# Substitutions in a minibinder against an Immunity protein 40 domain

The target is the Immunity protein 40 domain-containing protein of Deminuibacter soli.

Target sequence: MQLMNFYAARIPILGGDIYECTNNVMSSNYDNWYCDKLPGEATDEFLNRSIMKSKNYIEAYQNKDPDKIFFVLVPAI

Starting binder: SNYPIATLIPLGYDDDGNPLYAFVSMDVDTGEIDEVLVLDEDGEILERYDADELDEVPDEVLEIAESLYDAKFAA

The two are predicted to dock like this:
Amino acid sequence: MQLMNFYAARIPILGGDIYECTNNVMSSNYDNWYCDKLPGEATDEFLNRSIMKSKNYIEAYQNKDPDKIFFVLVPAI
Amino acid sequence: SNYPIATLIPLGYDDDGNPLYAFVSMDVDTGEIDEVLVLDEDGEILERYDADELDEVPDEVLEIAESLYDAKFAA
């Protein structure tokens, strides 16, 4: 099985989950975002919009304990 | 904000056949890998590799994570 499918694809971001590390366990805190393809949207338009939405969500995210959070991306495979 | 982003990469299976995952965290602005964690299917951290220990991480994992960053954020 080749890994080329991951490397070659321009893969949109369907969304992401916020994970927290507590007592040596990584788990979701229920915060998330999503980006579904719109009717009639071209593939390149969706790719760009999904990436921009993800960057905007991450940049705006506020958390009282930032040392413990991660943004786990969900690609459109 | 400068919180890290991450991706989960399948890493295969342990000796008992349980799936393992690499949790690769990266700086969203630079794409530099901050750490790699090996997780079981319940999210428990089995191993931790800091940025200065990445030579102990399989190159395939590092390459996949870096490729996803380049494709998503155009760094």
């Amino acid at each position: 099985m080749q890994l080329m499918n991951f490397y070659a694809a321009r893969i949109p971001i369907l969304g992401g989950d916020i994970y927290e590390c507590t007592n040596n366990v990584m788990s979701s805190n229920y915060d998330n975002w999503y980006c579904d393809k719109l009717p009639g949207e071209a593939t390149d338009e969706f790719l760009n919009r999904s990436i921009m939405k993800s960057k905007n969500y991450i940049e705006a995210y506020q958390n009282k304990d930032p040392d413990k959070i991660f943004f786990v991306l969900v690609p459109a495979i | 904000s400068n919180y890290p982003i991450a991706t989960l990469i399948p890493l295969g299976y342990d000796d008992d056949g349980n799936p393992l995952y690499a949790f690769v965290s990266m700086d969203v602005d630079t794409g530099e890998i901050d750490e790699v964690l090996v997780l079981d299917e319940d999210g428990e951290i089995l191993e931790r590799y800091d940025a200065d220990e990445l030579d102990e991480v399989p190159d395939e994992v590092l390459e996949i994570a870096e490729s996803l960053y380049d494709a998503k954020f155009a760094a």

All structures and binding outcomes here are computational predictions, and none has been measured.

1. Problem: The starting binder, the first incumbent, receives Pro4 to Leu and Ala6 to Thr in strand 1, Ser25 to Gly in strand 2, and Phe73 to Tyr in the helix. How does this mutant fare? Solution: It scores far below the incumbent. Originally, the backbones of Pro4 and Ala6 hydrogen-bond to target Phe71, and Ala6 also bonds to target Leu73. Pro4 and Ser25 rest against target Phe70, and Phe73 against target Lys55. The mutant cannot be placed reliably, and no single substitution can be blamed.

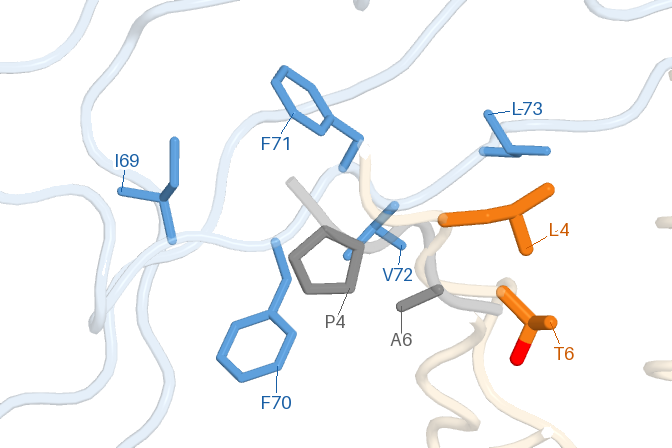
Pro4 to Leu and Ala6 to Thr are overlaid on the earlier pose beside target Ile69 to Leu73, with old side chains gray, new ones orange and target residues blue. Throughout, dashed lines are the polar contacts of just the one model drawn; the text follows the consensus of the predictions, so the two can differ.

2. Problem: What follows from Ile5 to Glu in the binder's first strand? Solution: The substitution is predicted to be neutral and is not kept. Ile5 only grazes target Ile58, Phe71 and Leu73, whereas glutamate lies against target Met1 and Gln2 and hydrogen-bonds to the backbone of target Gln2 and Leu3. Binder Thr7 and Met26 also gain contact with target Gln2, and binder Leu8 with target Tyr19, yet these additions bring no clear benefit.

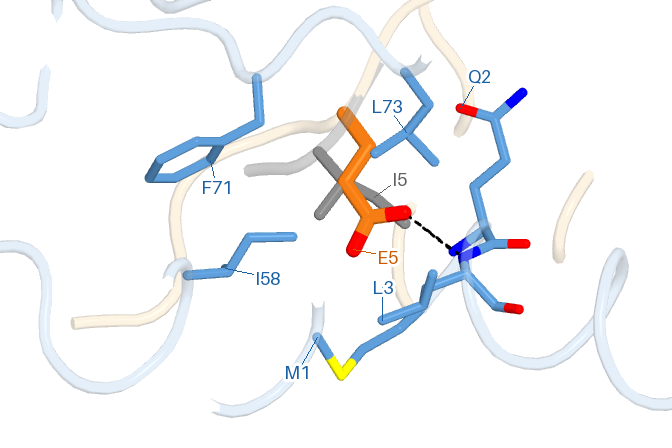
Ile5 to Glu is shown with target Met1, Gln2, Leu3, Ile58, Phe71 and Leu73.

3. Problem: Asp42, in a binder loop, becomes Leu. What is the effect? Solution: The mutant scores level with the incumbent, which stays. Either side chain merely brushes target Val25 and Met26, so the added hydrophobic surface probably has little to bury itself against.

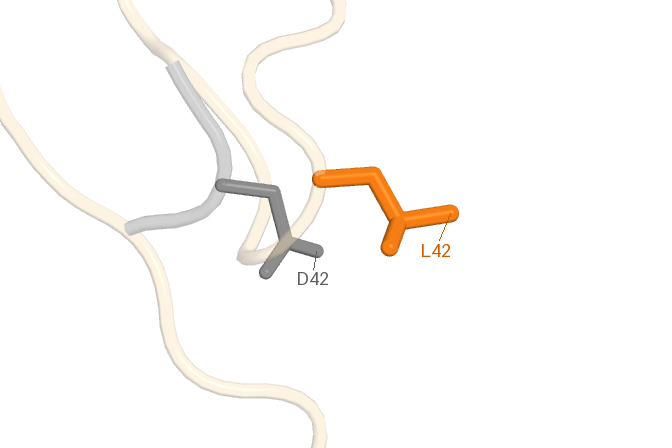
Asp42 to Leu is shown, with no target residue near enough to draw.

4. Problem: How does the binder respond to Ala6 to Val and Ser25 to Glu in its strands, with Glu60 to Leu and Phe73 to Ser in its helix? Solution: The set is expected to reduce affinity greatly. In the incumbent, Ala6 fits against target Val72, Ser25 against target Phe70 and Phe73 against target Lys55, while Glu60 has no lasting contact. Larger side chains may crowd the paired strands, but the mutant has no dependable pose to confirm this.

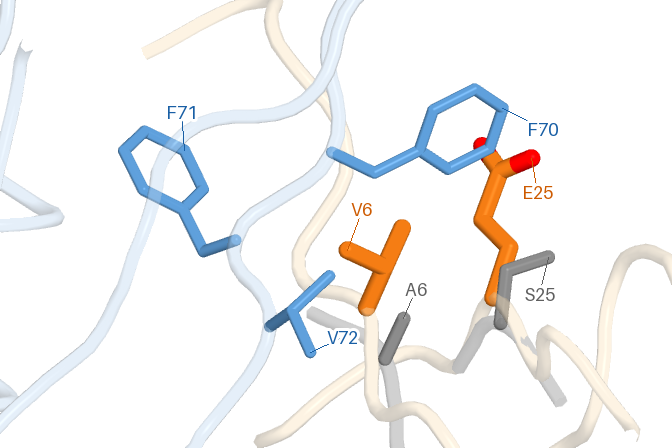
Ala6 to Val and Ser25 to Glu are overlaid on the earlier pose beside target Phe70, Phe71 and Val72.

5. Problem: A mutant combines Ile5 to Val and Leu37 to Val in the strands with Ile64 to Leu and Lys72 to Arg in the helix. Where does it score? Solution: It falls far below the incumbent, although each substitution is conservative. Beforehand, Leu37 contacts target Met26 and Lys72 lies along target Ile11 and Ile13, while Ile5 and Ile64 make little or no contact. The mutant's placement is uncertain, leaving the cause unresolved.

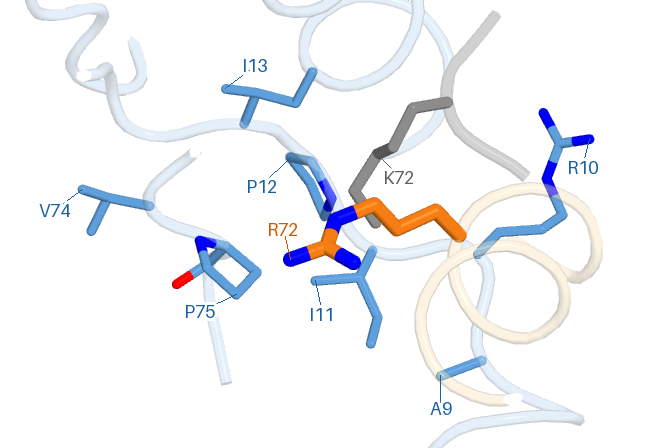
Lys72 to Arg is overlaid on the earlier pose near target Ala9 to Ile13, Val74 and Pro75.

6. Problem: What does Glu44 to Val do in the binder loop after strand 3? Solution: It is expected to leave affinity about unchanged and is set aside. The binder shifts, but valine, like glutamate, only skims target Asn24 and Val25, suggesting that the charge matters little.

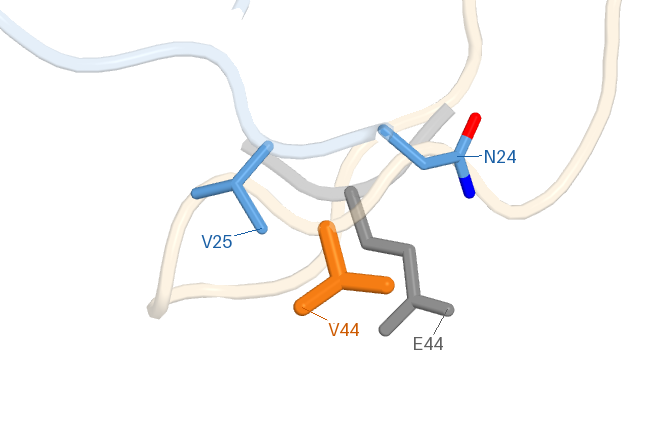
Glu44 to Val is shown beside target Asn24 and Val25.

7. Problem: Ala6 to Leu in strand 1 accompanies Glu63 to Ala, Ser67 to Asp and Lys72 to Leu in the binder's helix. What is predicted? Solution: The combination is predicted to be deleterious. It replaces the methyl group next to target Val72 and the lysine next to target Ile11 and Ile13. Ser67 originally just grazes target Tyr7, and Glu63 has no stable partner. Leucine may be too large at position 6, but the new contacts are unreliable and the four effects cannot be separated.

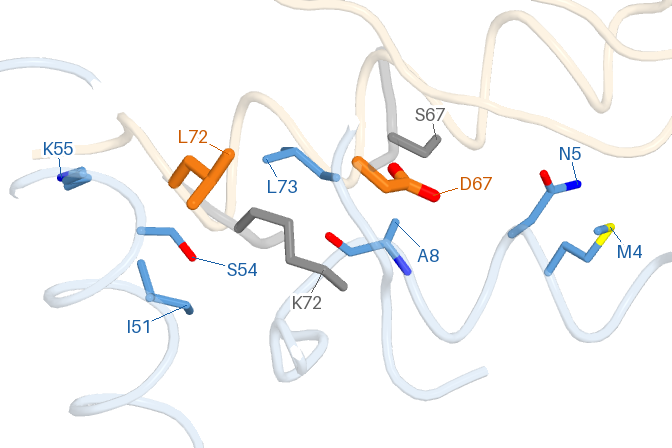
Lys72 to Leu and Ser67 to Asp are shown with target Met4, Asn5, Ala8, Ile51, Ser54, Lys55 and Leu73.

8. Problem: How does Ala6 to Ser, alone in the binder's first strand, compare? Solution: It scores below the incumbent. Alanine pairs its backbone with target Phe71 and Leu73 and touches target Val72, whereas the serine mutant has no well-defined pose. A hydroxyl is costly to bury without a partner. Together with the threonine, valine and leucine mutants, this suggests a site suited to a side chain both small and nonpolar.

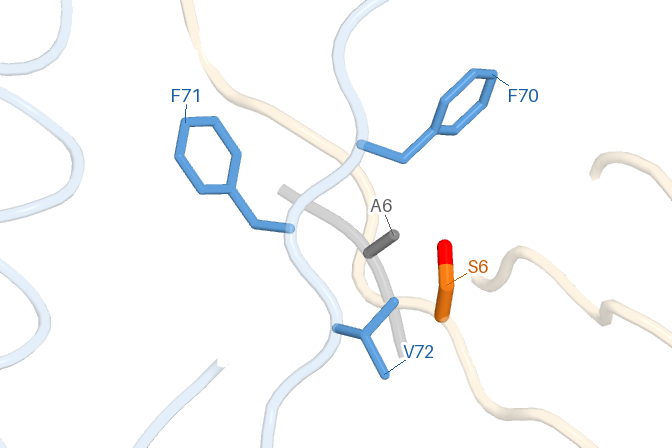
Ala6 to Ser is shown with target Phe70, Phe71 and Val72.

9. Problem: The binder takes Tyr3 to Phe and Ser25 to Ala in its strands, Glu44 to Asp in a loop and Ile64 to Leu in its helix. What results? Solution: Affinity is expected to drop. In the incumbent, Tyr3 leans on target Phe71 and Ser25 on target Phe70, while the other two make little or no contact. Both strand residues lose a hydroxyl, but without a trustworthy pose the contacts do not explain the decline.

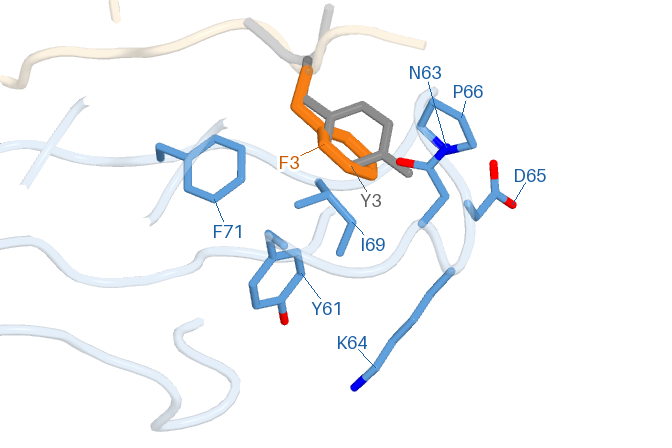
Tyr3 to Phe is shown with target residues including Tyr61, Asn63, Ile69 and Phe71.

10. Problem: What happens when Glu63 in the binder's helix becomes Met? Solution: The mutant scores about the same, and the incumbent remains. Neither residue holds a consistent contact with the target, which probably explains the indifference.

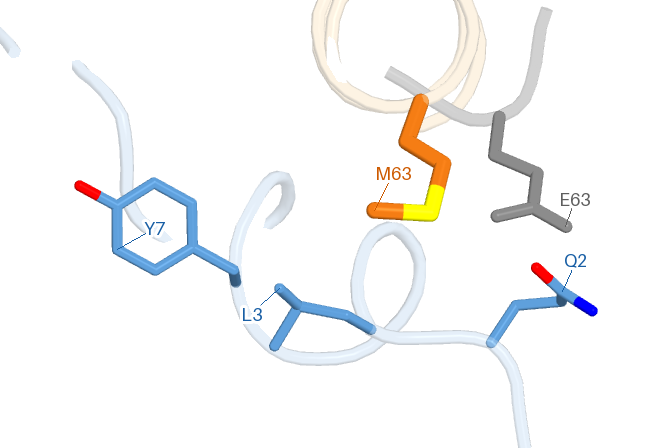
Glu63 to Met is shown with target Gln2, Leu3 and Tyr7.

11. Problem: Leu8 to Tyr and Phe23 to Arg in the binder's strands join Glu60 to His and Phe73 to Arg in its helix. How do they fare? Solution: Together they are predicted to be deleterious. Phe23 normally nestles among target Tyr19, Met26, Phe70 and Val72, with Leu8 at the edge of that patch. A charged arginine plausibly suits this hydrophobic surface poorly, although it is not tested alone and the mutant's position is uncertain.

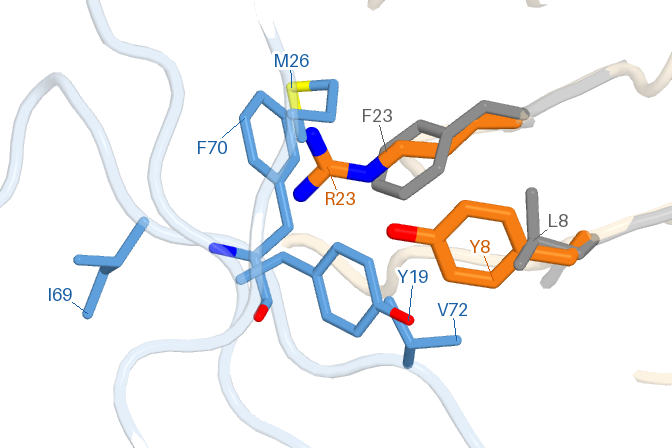
Leu8 to Tyr and Phe23 to Arg are overlaid on the earlier pose with target Tyr19, Met26, Ile69, Phe70 and Val72.

12. Problem: What is the effect of Phe73 to Ile in the binder's helix? Solution: It is predicted to be neutral and is not adopted. The pose moves, and contact with target Lys55 gives way to contact with target Ala9. The aromatic ring therefore seems dispensable.

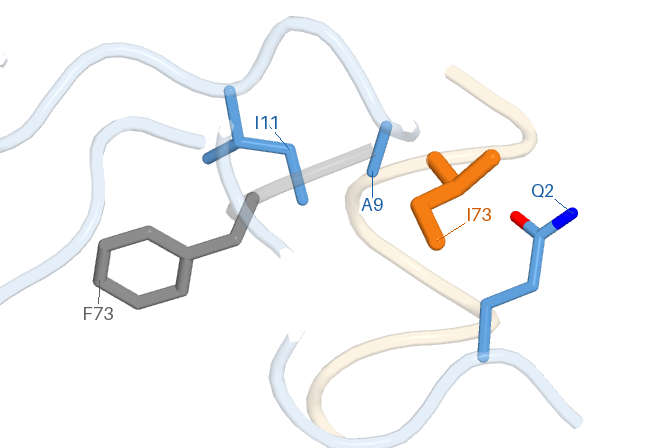
Phe73 to Ile is shown with target Gln2, Ala9 and Ile11, the old binder overlaid on the new pose.

13. Problem: Tyr3 to Arg and Pro4 to Tyr in strand 1 come with Glu63 to Ala and Phe73 to Met in the binder's helix. How does this mutant compare? Solution: It scores far above the incumbent and replaces it, carrying all four substitutions forward. In a shifted pose, Arg3 retains contact with target Phe71, reaches target Ile58 and Asn63, and hydrogen-bonds to the Ile58 backbone. Tyr4 lies against target Lys68 as well as Phe70, and adds a backbone hydrogen bond with target Ile69 to the one with Phe71. Binder Asn2 gains hydrogen bonds to target Asn63, Pro66 and Asp67, while Ala63 and Met73 have no persistent contacts. Proline lacks a backbone NH, so replacing it may extend the strand pairing, though no substitution can be credited alone.

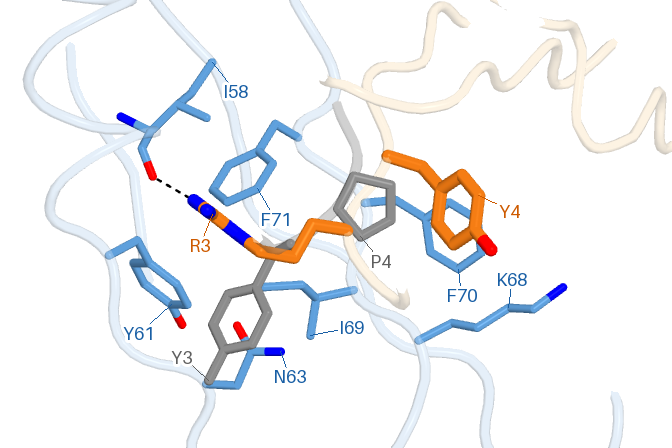
Tyr3 to Arg and Pro4 to Tyr are shown with target Ile58, Tyr61, Asn63 and Lys68 to Phe71.

14. Problem: In the new incumbent's loop, what does Glu44 to Trp do? Solution: It is expected to reduce affinity sharply. Glu44 now hydrogen-bonds to target Asn24, whereas the mutant sits differently, its tryptophan just brushing target Asn5. Either the lost bond or the bulky ring could be responsible.

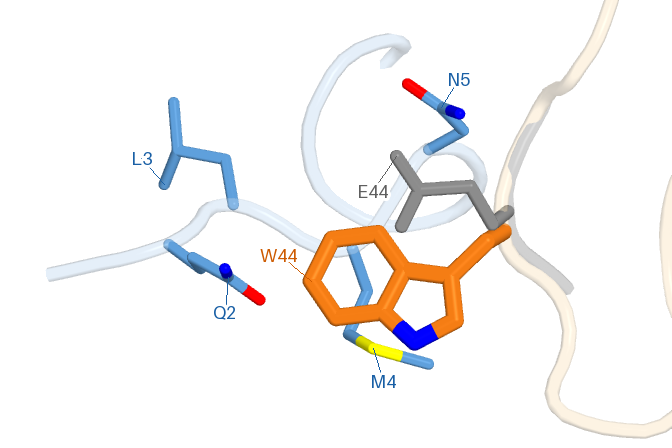
Glu44 to Trp is shown with target Gln2, Leu3, Met4 and Asn5, the old binder overlaid on the new pose.

15. Problem: How does Glu44 to Val fare in that same incumbent? Solution: It scores on a par and is not kept. Valine also gives up the hydrogen bond to target Asn24. Elsewhere, binder Phe23 gains contact with target Tyr19, and binder Asp29 replaces binder Met26 at target Gln2. The bond thus seems expendable, making bulk the likelier problem with tryptophan.

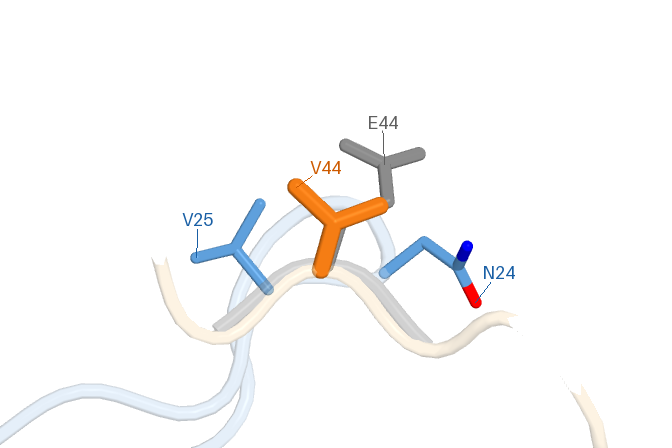
Glu44 to Val is shown next to target Asn24 and Val25.

16. Problem: The binder's Met26, in strand 2, becomes Gln. What is predicted? Solution: The substitution is predicted to be strongly deleterious. Methionine touches target Gln2, while glutamine finds no regular partner and the binder adopts another pose. The previous mutant loses that contact harmlessly, so it hardly explains the drop. A polar residue may instead disturb the binder's own packing.

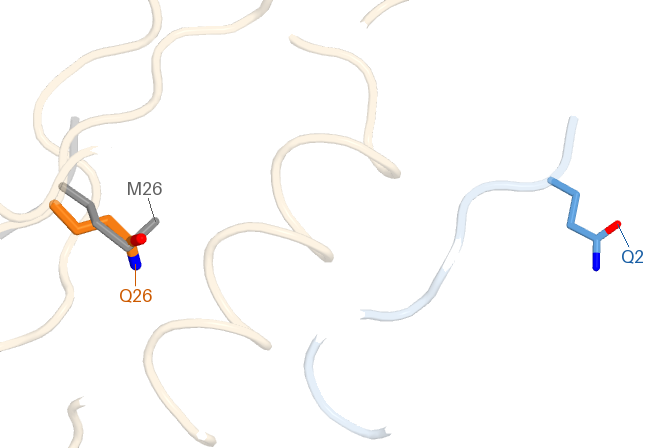
Binder Met26 to Gln is shown with target Gln2.

17. Problem: What follows from Lys72 to Val in the binder's helix? Solution: It is expected to enhance affinity greatly and is kept. Lys72 has no lasting contact in this incumbent, but with a shift in pose valine settles among target Ile13, Ser54, Lys55 and Leu73. Binder Ile5 and Val28 gain packing against target Ile58, and binder Phe23 against target Tyr19. Binder Arg3 loses its packing against target Ile58, and contacts with target Met1 and Gln2 lapse. A compact hydrophobic side chain probably seats the helix more snugly. Arginine and leucine appear here only in combinations on the starting binder, so they offer no clean comparison.

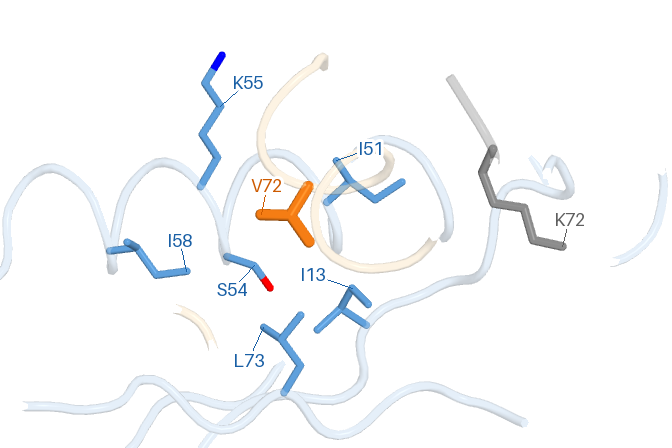
Lys72 to Val is shown with target Ile13, Ile51, Ser54, Lys55, Ile58 and Leu73, the old binder overlaid on the new pose.

The best design overall carries Tyr3 to Arg, Pro4 to Tyr, Glu63 to Ala, Lys72 to Val and Phe73 to Met. It scores far above the starting binder, and its interface is predicted with confidence.

Final binder: SNRYIATLIPLGYDDDGNPLYAFVSMDVDTGEIDEVLVLDEDGEILERYDADELDEVPDEVLAIAESLYDAVMAA

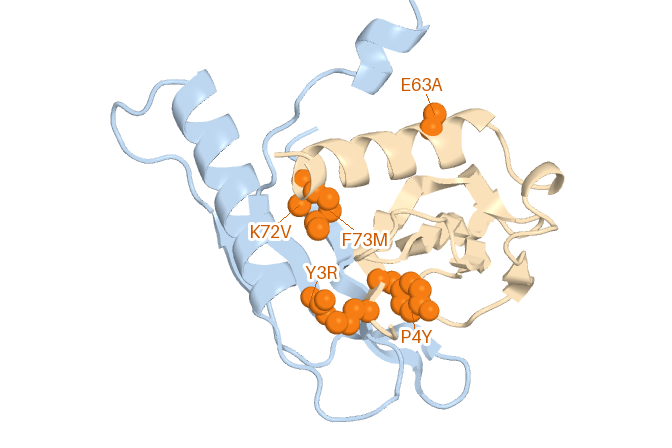
The final complex is shown with the target pale blue, the binder pale orange and side chains that differ from the start as orange spheres.

The predictions favor a binder whose first strand pairs with the backbone of target Ile69, Phe71 and Leu73. Along that strand they favor a small, nonpolar alanine at position 6. Arg3, bonding to the backbone of target Ile58, and Tyr4, offering a backbone NH and a ring against target Lys68 and Phe70, are supported as part of a group.

Hydrophobic side chains carry much of the remaining modelled interface. Binder Phe23 covers target Tyr19, Met26, Phe70 and Val72, binder Leu37 and Leu39 meet target Met26, and binder Ile5 and Val28 meet target Ile58. A compact valine at binder position 72, beside target Ile13 and Leu73, gives the only gain traced to a single substitution. At the edges, binder Gly43 and Ile45 pair with the backbone of target Met26 and Asn24, and binder Asp34 forms a salt bridge with target Lys68.

The predictions disfavor polar or larger residues at binder position 6, glutamine at 26, tryptophan at 44 and, less certainly, a charge at 23. They show no clear reward for simply adding hydrophobic side chains at 42, 44 or 63, where these make little or no contact with the target.